# Refining a nanobody against phosphoglycerate mutase

The target is phosphoglycerate mutase from Bdelloidea: MTKSFSRVHCYFIRHGESEANIQNIYICGQSISCPLTSLGKEQAVLLGKRLKYENMKFDYFLCPTAIRAKQTADIVLEIMNIDTSKLIISNALLEQSQGLWEGMNRLECYTDEIMKKLDELHMEFSAPNGESIRMVQKRAITFLEFYIEQAKKQSIEENREISIVIFSHVHLIRAVLQYYLQSNPKYTWLIKQNNTAISEIVFNQYGISLVKVNDTGHLKFLMPESLEKKLI

The binder starts as this nanobody, numbered sequentially along its chain: QVQLVESGGGLVQAGGSLRLSCAASGFTFSNSLYAWFRRAPGKEREFVAYILERTGNTEYTDSVKGRFTISRDHAKNTVSLQMNSLRPEDTAVYYCAKYDLDYWRGGRYWGQGTRVTVSA

Computed backbone of the complex, before any changes:
Amino acid sequence: MTKSFSRVHCYFIRHGESEANIQNIYICGQSISCPLTSLGKEQAVLLGKRLKYENMKFDYFLCPTAIRAKQTADIVLEIMNIDTSKLIISNALLEQSQGLWEGMNRLECYTDEIMKKLDELHMEFSAPNGESIRMVQKRAITFLEFYIEQAKKQSIEENREISIVIFSHVHLIRAVLQYYLQSNPKYTWLIKQNNTAISEIVFNQYGISLVKVNDTGHLKFLMPESLEKKLI
Amino acid sequence: QVQLVESGGGLVQAGGSLRLSCAASGFTFSNSLYAWFRRAPGKEREFVAYILERTGNTEYTDSVKGRFTISRDHAKNTVSLQMNSLRPEDTAVYYCAKYDLDYWRGGRYWGQGTRVTVSA
Repeated sequence: MTKSFSRVHCYFIRHGESEANIQNIYICGQSISCPLTSLGKEQAVLLGKRLKYENMKFDYFLCPTAIRAKQTADIVLEIMNIDTSKLIISNALLEQSQGLWEGMNRLECYTDEIMKKLDELHMEFSAPNGESIRMVQKRAITFLEFYIEQAKKQSIEENREISIVIFSHVHLIRAVLQYYLQSNPKYTWLIKQNNTAISEIVFNQYGISLVKVNDTGHLKFLMPESLEKKLI
Repeated sequence: QVQLVESGGGLVQAGGSLRLSCAASGFTFSNSLYAWFRRAPGKEREFVAYILERTGNTEYTDSVKGRFTISRDHAKNTVSLQMNSLRPEDTAVYYCAKYDLDYWRGGRYWGQGTRVTVSA
């Protein structure tokens, strides 16, 4: 018996530049109230224009409660003429919590002893009262696989490809990519995720394909002469 | 490779001044900072001050605010720490550090340190 044909695309998008990204010495963590900068809004506009130009169609729209991700999603959907009421909101997509370290100076938290622990524990390391990347992975994968399995069924029933867009954060996206690739946990932090970058995983009857990682092509329209701009 | 070489340490009386210098060479990171840390006898290395490469923004640990000044000379590729009104508790080995803020877990580089002794 041949397997039923199905194809599900998951597009992971990191939020645009936030006020916390400007102050990158301070640990942001799971903060919900940090908004986009004016540049972060411009990044979201360029992303929306790219997706509209590419005639992208999405069946599911997933987003966390953090304002920086919600603002990114709202701008993108507005440009694509999609009602933002289609956003499915879940805290399962929030960034890694840094617990008691949130708001503290990164240089004071990451002592020599802590860096040693990071080198030993990798994805298992947690700040006090915070999350490990493994804990982020567990909540993210549990939530996402509910929608991925629904999308697979829909793909079969409707005999077409189904697309899911997920707005989220750098460590959550890294955790999801590590899970599906089964990559070595000690290298997970090497997966770069620029603001508004697109990463794509495709699920079909034969398995999983990683199609894109950290695609920032839309940002070239913002600053075509600057190859050193931190947006890429 | 990134190399950092500190100089300017020594023995000084309380209330005196010293200027530490850190010569940097090797690979350049676009999103980086320079920092000074210190290790007093029997203690862990602690943050003293930093300066962001791109913006020049600085920050200091509370115990040195108003007494120490970090500065960056792009032409000489050096970072300096001017230490005024020194106290015996400032006695430590002072380390220059450079951080790659896009790769901060593995993009952390240290000098060998320079000793500062402040006598009463």

Every structure and binding outcome discussed here is computed rather than measured.

## 1. S30T/R105D

The binder's Ser30, in CDR1, has no stable partner, while Arg105, in CDR3, lies against target Met115, Leu118 and Trp189 and hydrogen-bonds to Leu118's backbone. What is the verdict on S30T/R105D?

Strongly detrimental, by prediction. No reliable bound arrangement emerges. A short, negative aspartate probably suits that hydrophobic patch poorly, though the two mutations are not tested separately.

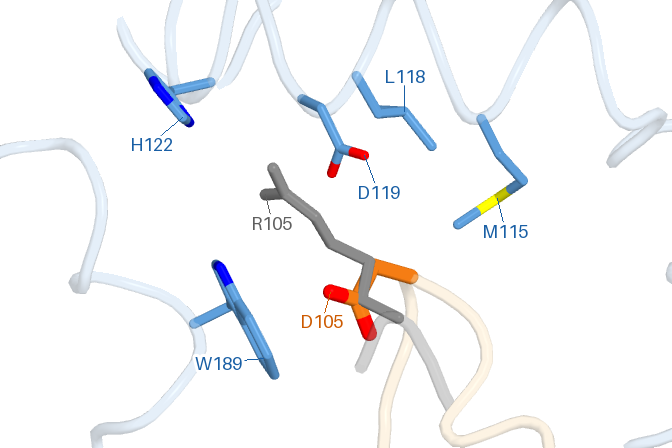
R105D near target Met115, Leu118 and Trp189, with the old side chain gray, the new one orange and target residues blue. Each close-up shows one of several predicted models, with close polar atoms joined by dashes; only those that persist from model to model count as bonds in the text.

## 2. Y103E/W104Y

In CDR3, Tyr103 rests on target Leu190, and Trp104 on target Arg106 and Tyr110. Is Y103E/W104Y expected to keep, gain or lose binding?

It is likely to lose binding, and its placement becomes uncertain. Trading one ring for a charge and shrinking the other may remove useful nonpolar surface.

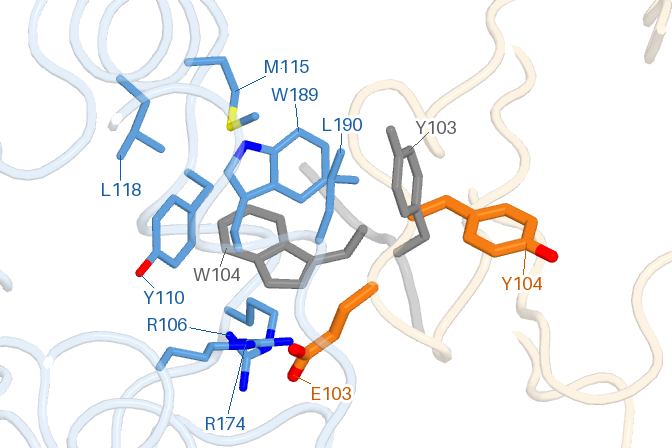
Y103E/W104Y laid onto the earlier design's pose, near target Arg106, Tyr110 and Leu190.

## 3. R105I/G106T

Binder Arg105 spans target Met115, Leu118 and Trp189, while its neighbor Gly106 only grazes Trp189. Which should bind more tightly, R105I/G106T or the running best?

The variant is predicted to, and it becomes the running best. Ile105 keeps only Trp189, and Thr106 brushes target Trp189 and Leu190. These sparser contacts do not explain the gain, although the β-branched residues might steady the loop.

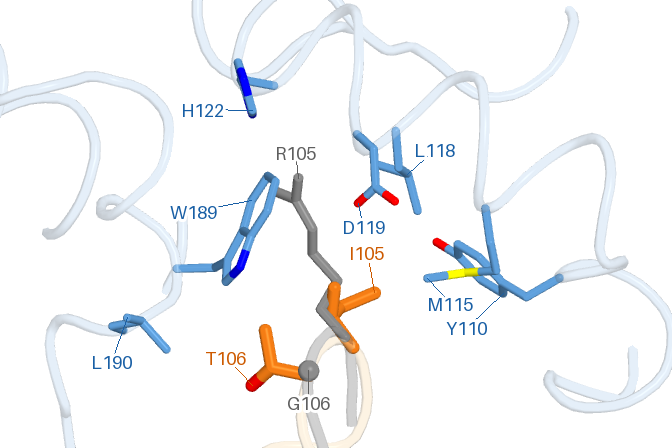
R105I/G106T beside target Met115, Leu118, Trp189 and Leu190.

## 4. Y50F/R108I

Tyr50, in CDR2, sits against target Ile25 and Leu107, and Arg108, in CDR3, against target Met115. Would Y50F/R108I help or hurt?

Hurt, according to the prediction, so it is dropped. Phe50 retains both partners, but Ile108 scarcely reaches Met115. The cost could lie in that shorter reach, the missing tyrosine hydroxyl, or both.

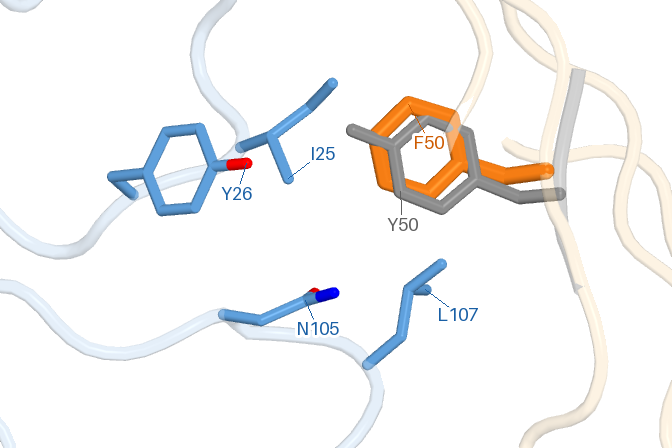
Y50F with target Ile25, Tyr26, Asn105 and Leu107.

## 5. L33T/R108S

Leu33, in CDR1, touches target Ile25 and Leu107, and binder Arg108 still meets target Met115. Does L33T/R108S leave binding better or worse?

Far worse, as computed, with no convincing docked position. Small polar side chains plausibly cover these hydrophobic residues less well than leucine and the long carbon stem of arginine.

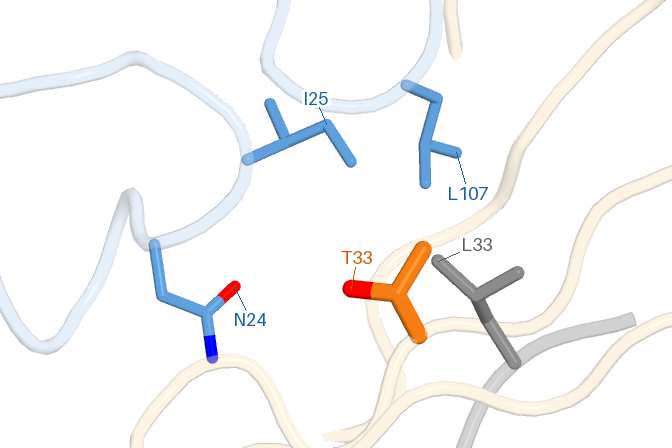
L33T near target Asn24, Ile25 and Leu107.

## 6. Y50K/Y103F

Binder Tyr50 covers target Ile25 and Leu107, whereas binder Tyr103 now only skims target Leu190 and Lys192. Would Y50K/Y103F be worth keeping?

No, predicted binding declines sharply, and the complex cannot be modelled with confidence. Lysine is the likelier culprit, since it puts a flexible, charged chain where a ring meets nonpolar surface.

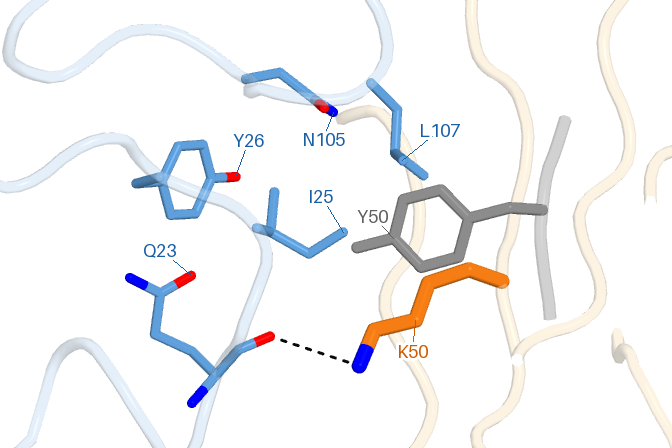
Y50K among target Ile25, Tyr26, Asn105 and Leu107.

## 7. Y99H/I105R

In CDR3, Tyr99 contacts target Leu107 and Ile105 contacts target Trp189. What is the verdict on Y99H/I105R?

Neutral in the prediction, so the running best stays. His99 has no lasting contact, while the restored Arg105 reaches target Leu118 as well as Trp189. A loss and a gain may cancel, or both may matter little here.

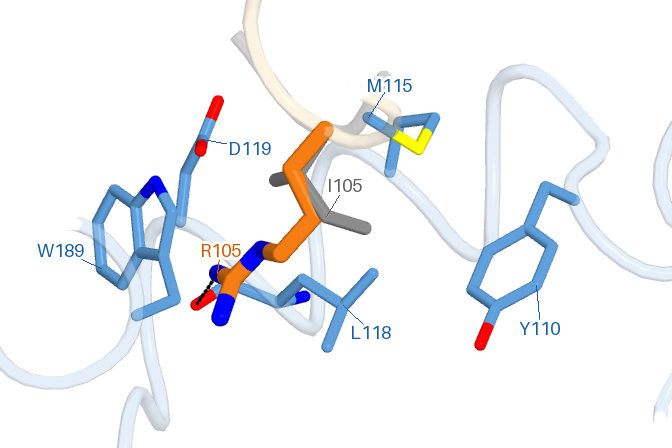
I105R alongside target Met115, Leu118 and Trp189.

## 8. D102W/W104Q

Asp102, in CDR3, lightly touches target Lys192, and binder Trp104 leans on target Arg106. Should we expect D102W/W104Q to keep, gain or lose binding?

It is expected to lose a great deal, and no trustworthy pose remains. The added bulk at 102 may be hard to fit, and glutamine may be a poor substitute for a ring at 104.

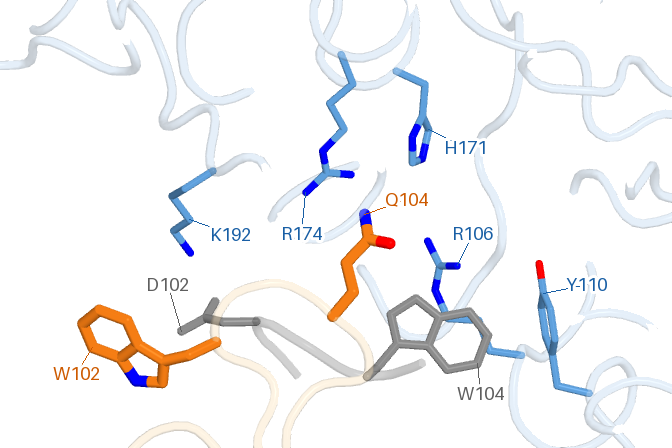
D102W/W104Q laid onto the earlier design's pose, near target Arg106, Tyr110 and Lys192.

## 9. Y99F/Y103F

Binder Tyr99 rests on target Leu107, and binder Tyr103 lies at the fringe of target Leu190 and Lys192. Compare Y99F/Y103F with the running best: which binds more tightly in the model?

The variant does, and it is carried forward. Phe99 keeps Leu107 and Phe103 settles against Lys192. Elsewhere, binder Tyr50 gains a hydrogen bond to target Asn105, and binder Leu101 and Thr106 engage target Ile25 and Leu190, respectively. Binder Phe47 leaves target Glu108, and binder Glu59 loses its hydrogen bond to target Tyr26. Removing one or both hydroxyls seems to let the interface reseat.

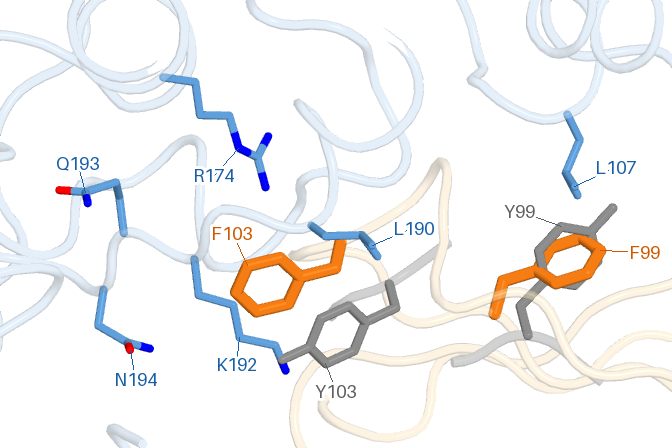
Y99F/Y103F with target Leu107, Leu190 and Lys192.

## 10. F103Y/W104F

Binder Phe103 lies on target Lys192, and binder Trp104 now spreads over target Ile25, Arg106, Leu107 and Tyr110. Would F103Y/W104F help or hurt?

It is predicted to help greatly, and becomes the running best. Tyr103 keeps Lys192 and hydrogen-bonds to the backbones of target Gln193 and Asn194, and to Asn194's side chain. Phe104 holds Arg106, Leu107 and Tyr110. Binder Arg54 also picks up target Ile22, and binder Ile105 picks up target Met115.

Tyrosine lacked these bonds when it occupied 103 earlier. Perhaps the smaller ring at 104, with Phe99 already present, lets the loop bring it within reach of those partners.

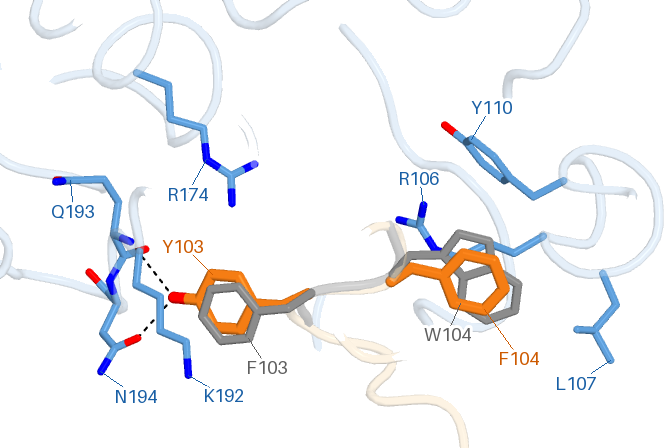
F103Y/W104F among target Arg106, Tyr110, Lys192, Gln193 and Asn194.

## 11. L33F/L52I

Binder Leu33 now only brushes target Ile25 and Leu107, and Leu52, in CDR2, just reaches Ile25. Does L33F/L52I leave binding better or worse?

Much worse, the prediction says. Phe33 presses on both target residues, and Ile52 grazes target Ile22 and Ile25. However, binder Tyr50 loses target Asn105 and Leu107, and binder Asn31 loses its hydrogen bond to target Asn24. The larger ring may win its contacts by displacing its neighbors.

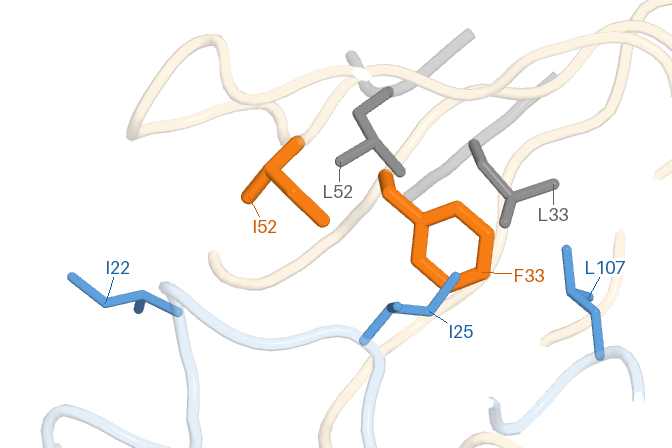
L33F/L52I beside target Ile22, Ile25 and Leu107.

## 12. D102E/I105R

Binder Asp102 hydrogen-bonds to target Asn24, and binder Ile105 nestles among target Tyr110, Met115, Leu118 and Trp189. If D102E/I105R were adopted, would it be worth keeping?

No, computed binding falls steeply. Glu102 trades Asn24 for a salt bridge with target Arg14. Arg105 retains Leu118 and Trp189 and bonds to Leu118's backbone, but gives up Tyr110 and Met115. Binder Leu52 gains target Ile25, while binder Tyr103 loses its bond to target Asn194's backbone. Arginine was tolerated in step 7, so either glutamate does the damage or the reseated loop now prefers isoleucine, and possibly both.

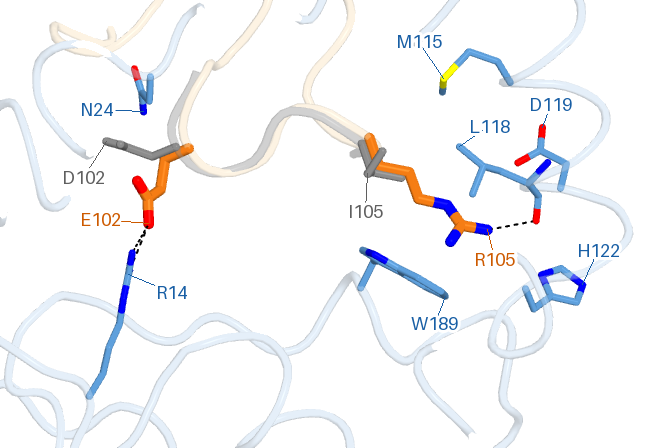
D102E/I105R near target Arg14, Asn24, Leu118 and Trp189.

## 13. F99L/I105T

Binder Phe99 meets target Leu107, and binder Ile105 still covers target Tyr110, Met115, Leu118 and Trp189. Is F99L/I105T expected to keep, gain or lose binding?

A large loss is predicted. Leu99 keeps Leu107, but Thr105 holds only Tyr110. Binder Asn31 and Arg54 also let go of target Asn24 and Ile22, respectively. The smaller, more polar threonine probably underfills the patch, though leucine may share the blame.

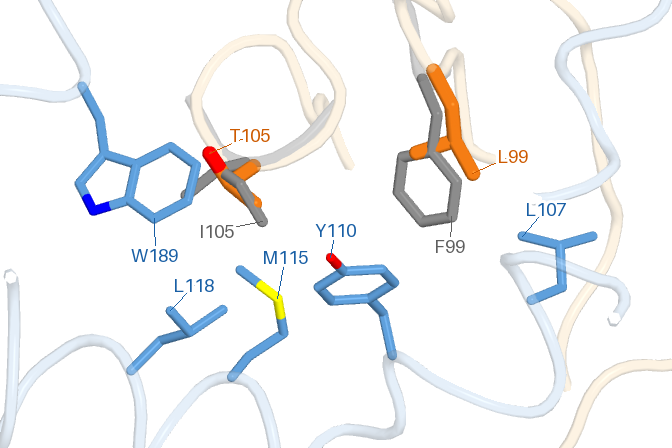
F99L/I105T with target Leu107, Tyr110, Met115, Leu118 and Trp189.

## 14. D102Y/I105V

Again we start from binder Asp102 bonded to target Asn24, and binder Ile105 in its hydrophobic patch. Which should bind more tightly, D102Y/I105V or the running best?

The running best, by prediction. Tyr102 lies against target Asn194 and Asn195 and hydrogen-bonds to target Arg14 and Asn195, including the latter's backbone. Val105 keeps only target Leu118 and Trp189, and binder Asn31 loses its bond to target Asn21's backbone. The new polar contacts apparently fail to repay what is lost.

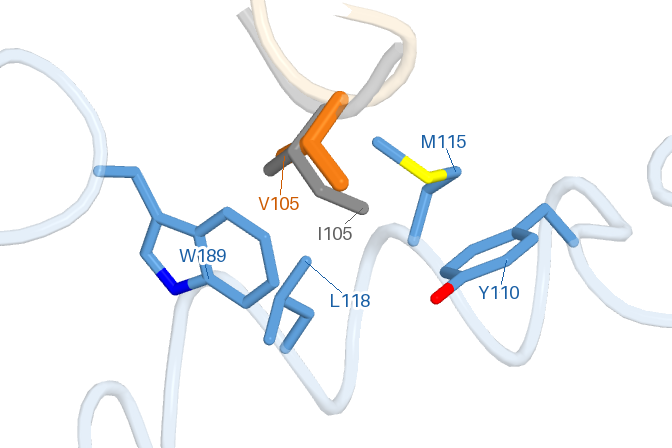
I105V facing target Tyr110, Met115, Leu118 and Trp189.

## What does this target want from a binder?

The best design comes from step 10. It carries Y99F/W104F/R105I/G106T and is predicted to bind far better than the start, with a confidently modelled interface.

Its sequence is: QVQLVESGGGLVQAGGSLRLSCAASGFTFSNSLYAWFRRAPGKEREFVAYILERTGNTEYTDSVKGRFTISRDHAKNTVSLQMNSLRPEDTAVYYCAKFDLDYFITGRYWGQGTRVTVSA

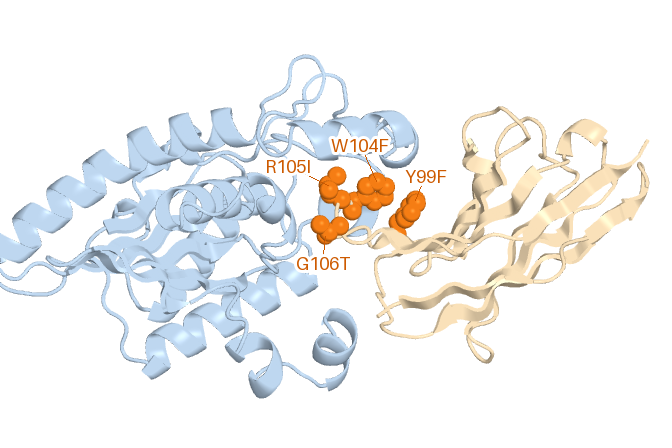
The whole final complex, with the target pale blue, the binder pale orange and side chains that differ from the start as orange spheres.

The predictions favor an interface carried largely by CDR3, although the paired mutations make each individual preference an inference. They favor phenylalanine at binder 99 and 104, around target Leu107, and isoleucine at 105, among target Tyr110, Met115, Leu118 and Trp189. Nearby, binder Thr106 meets target Trp189 and Leu190, and the long binder Arg108 reaches Met115 and the backbone of Tyr110.

Around this hydrophobic center, they favor well-placed hydrogen bonds: binder Tyr103 to target Gln193 and Asn194, binder Asn31 and Asp102 to target Asn24, and binder Tyr50 to target Asn105. The untouched framework adds Phe37 and Phe47 against target Leu107, and a salt bridge from Arg45 to target Asp112.

They disfavor variants that remove the ring at binder 50, 103 or 104, shorten Arg108, replace Leu33 or Asp102, or put aspartate, threonine or valine at 105. Steps 11, 12 and 14 add a broader caution: a variant can gain attractive contacts, lose established ones elsewhere, and be predicted to bind worse.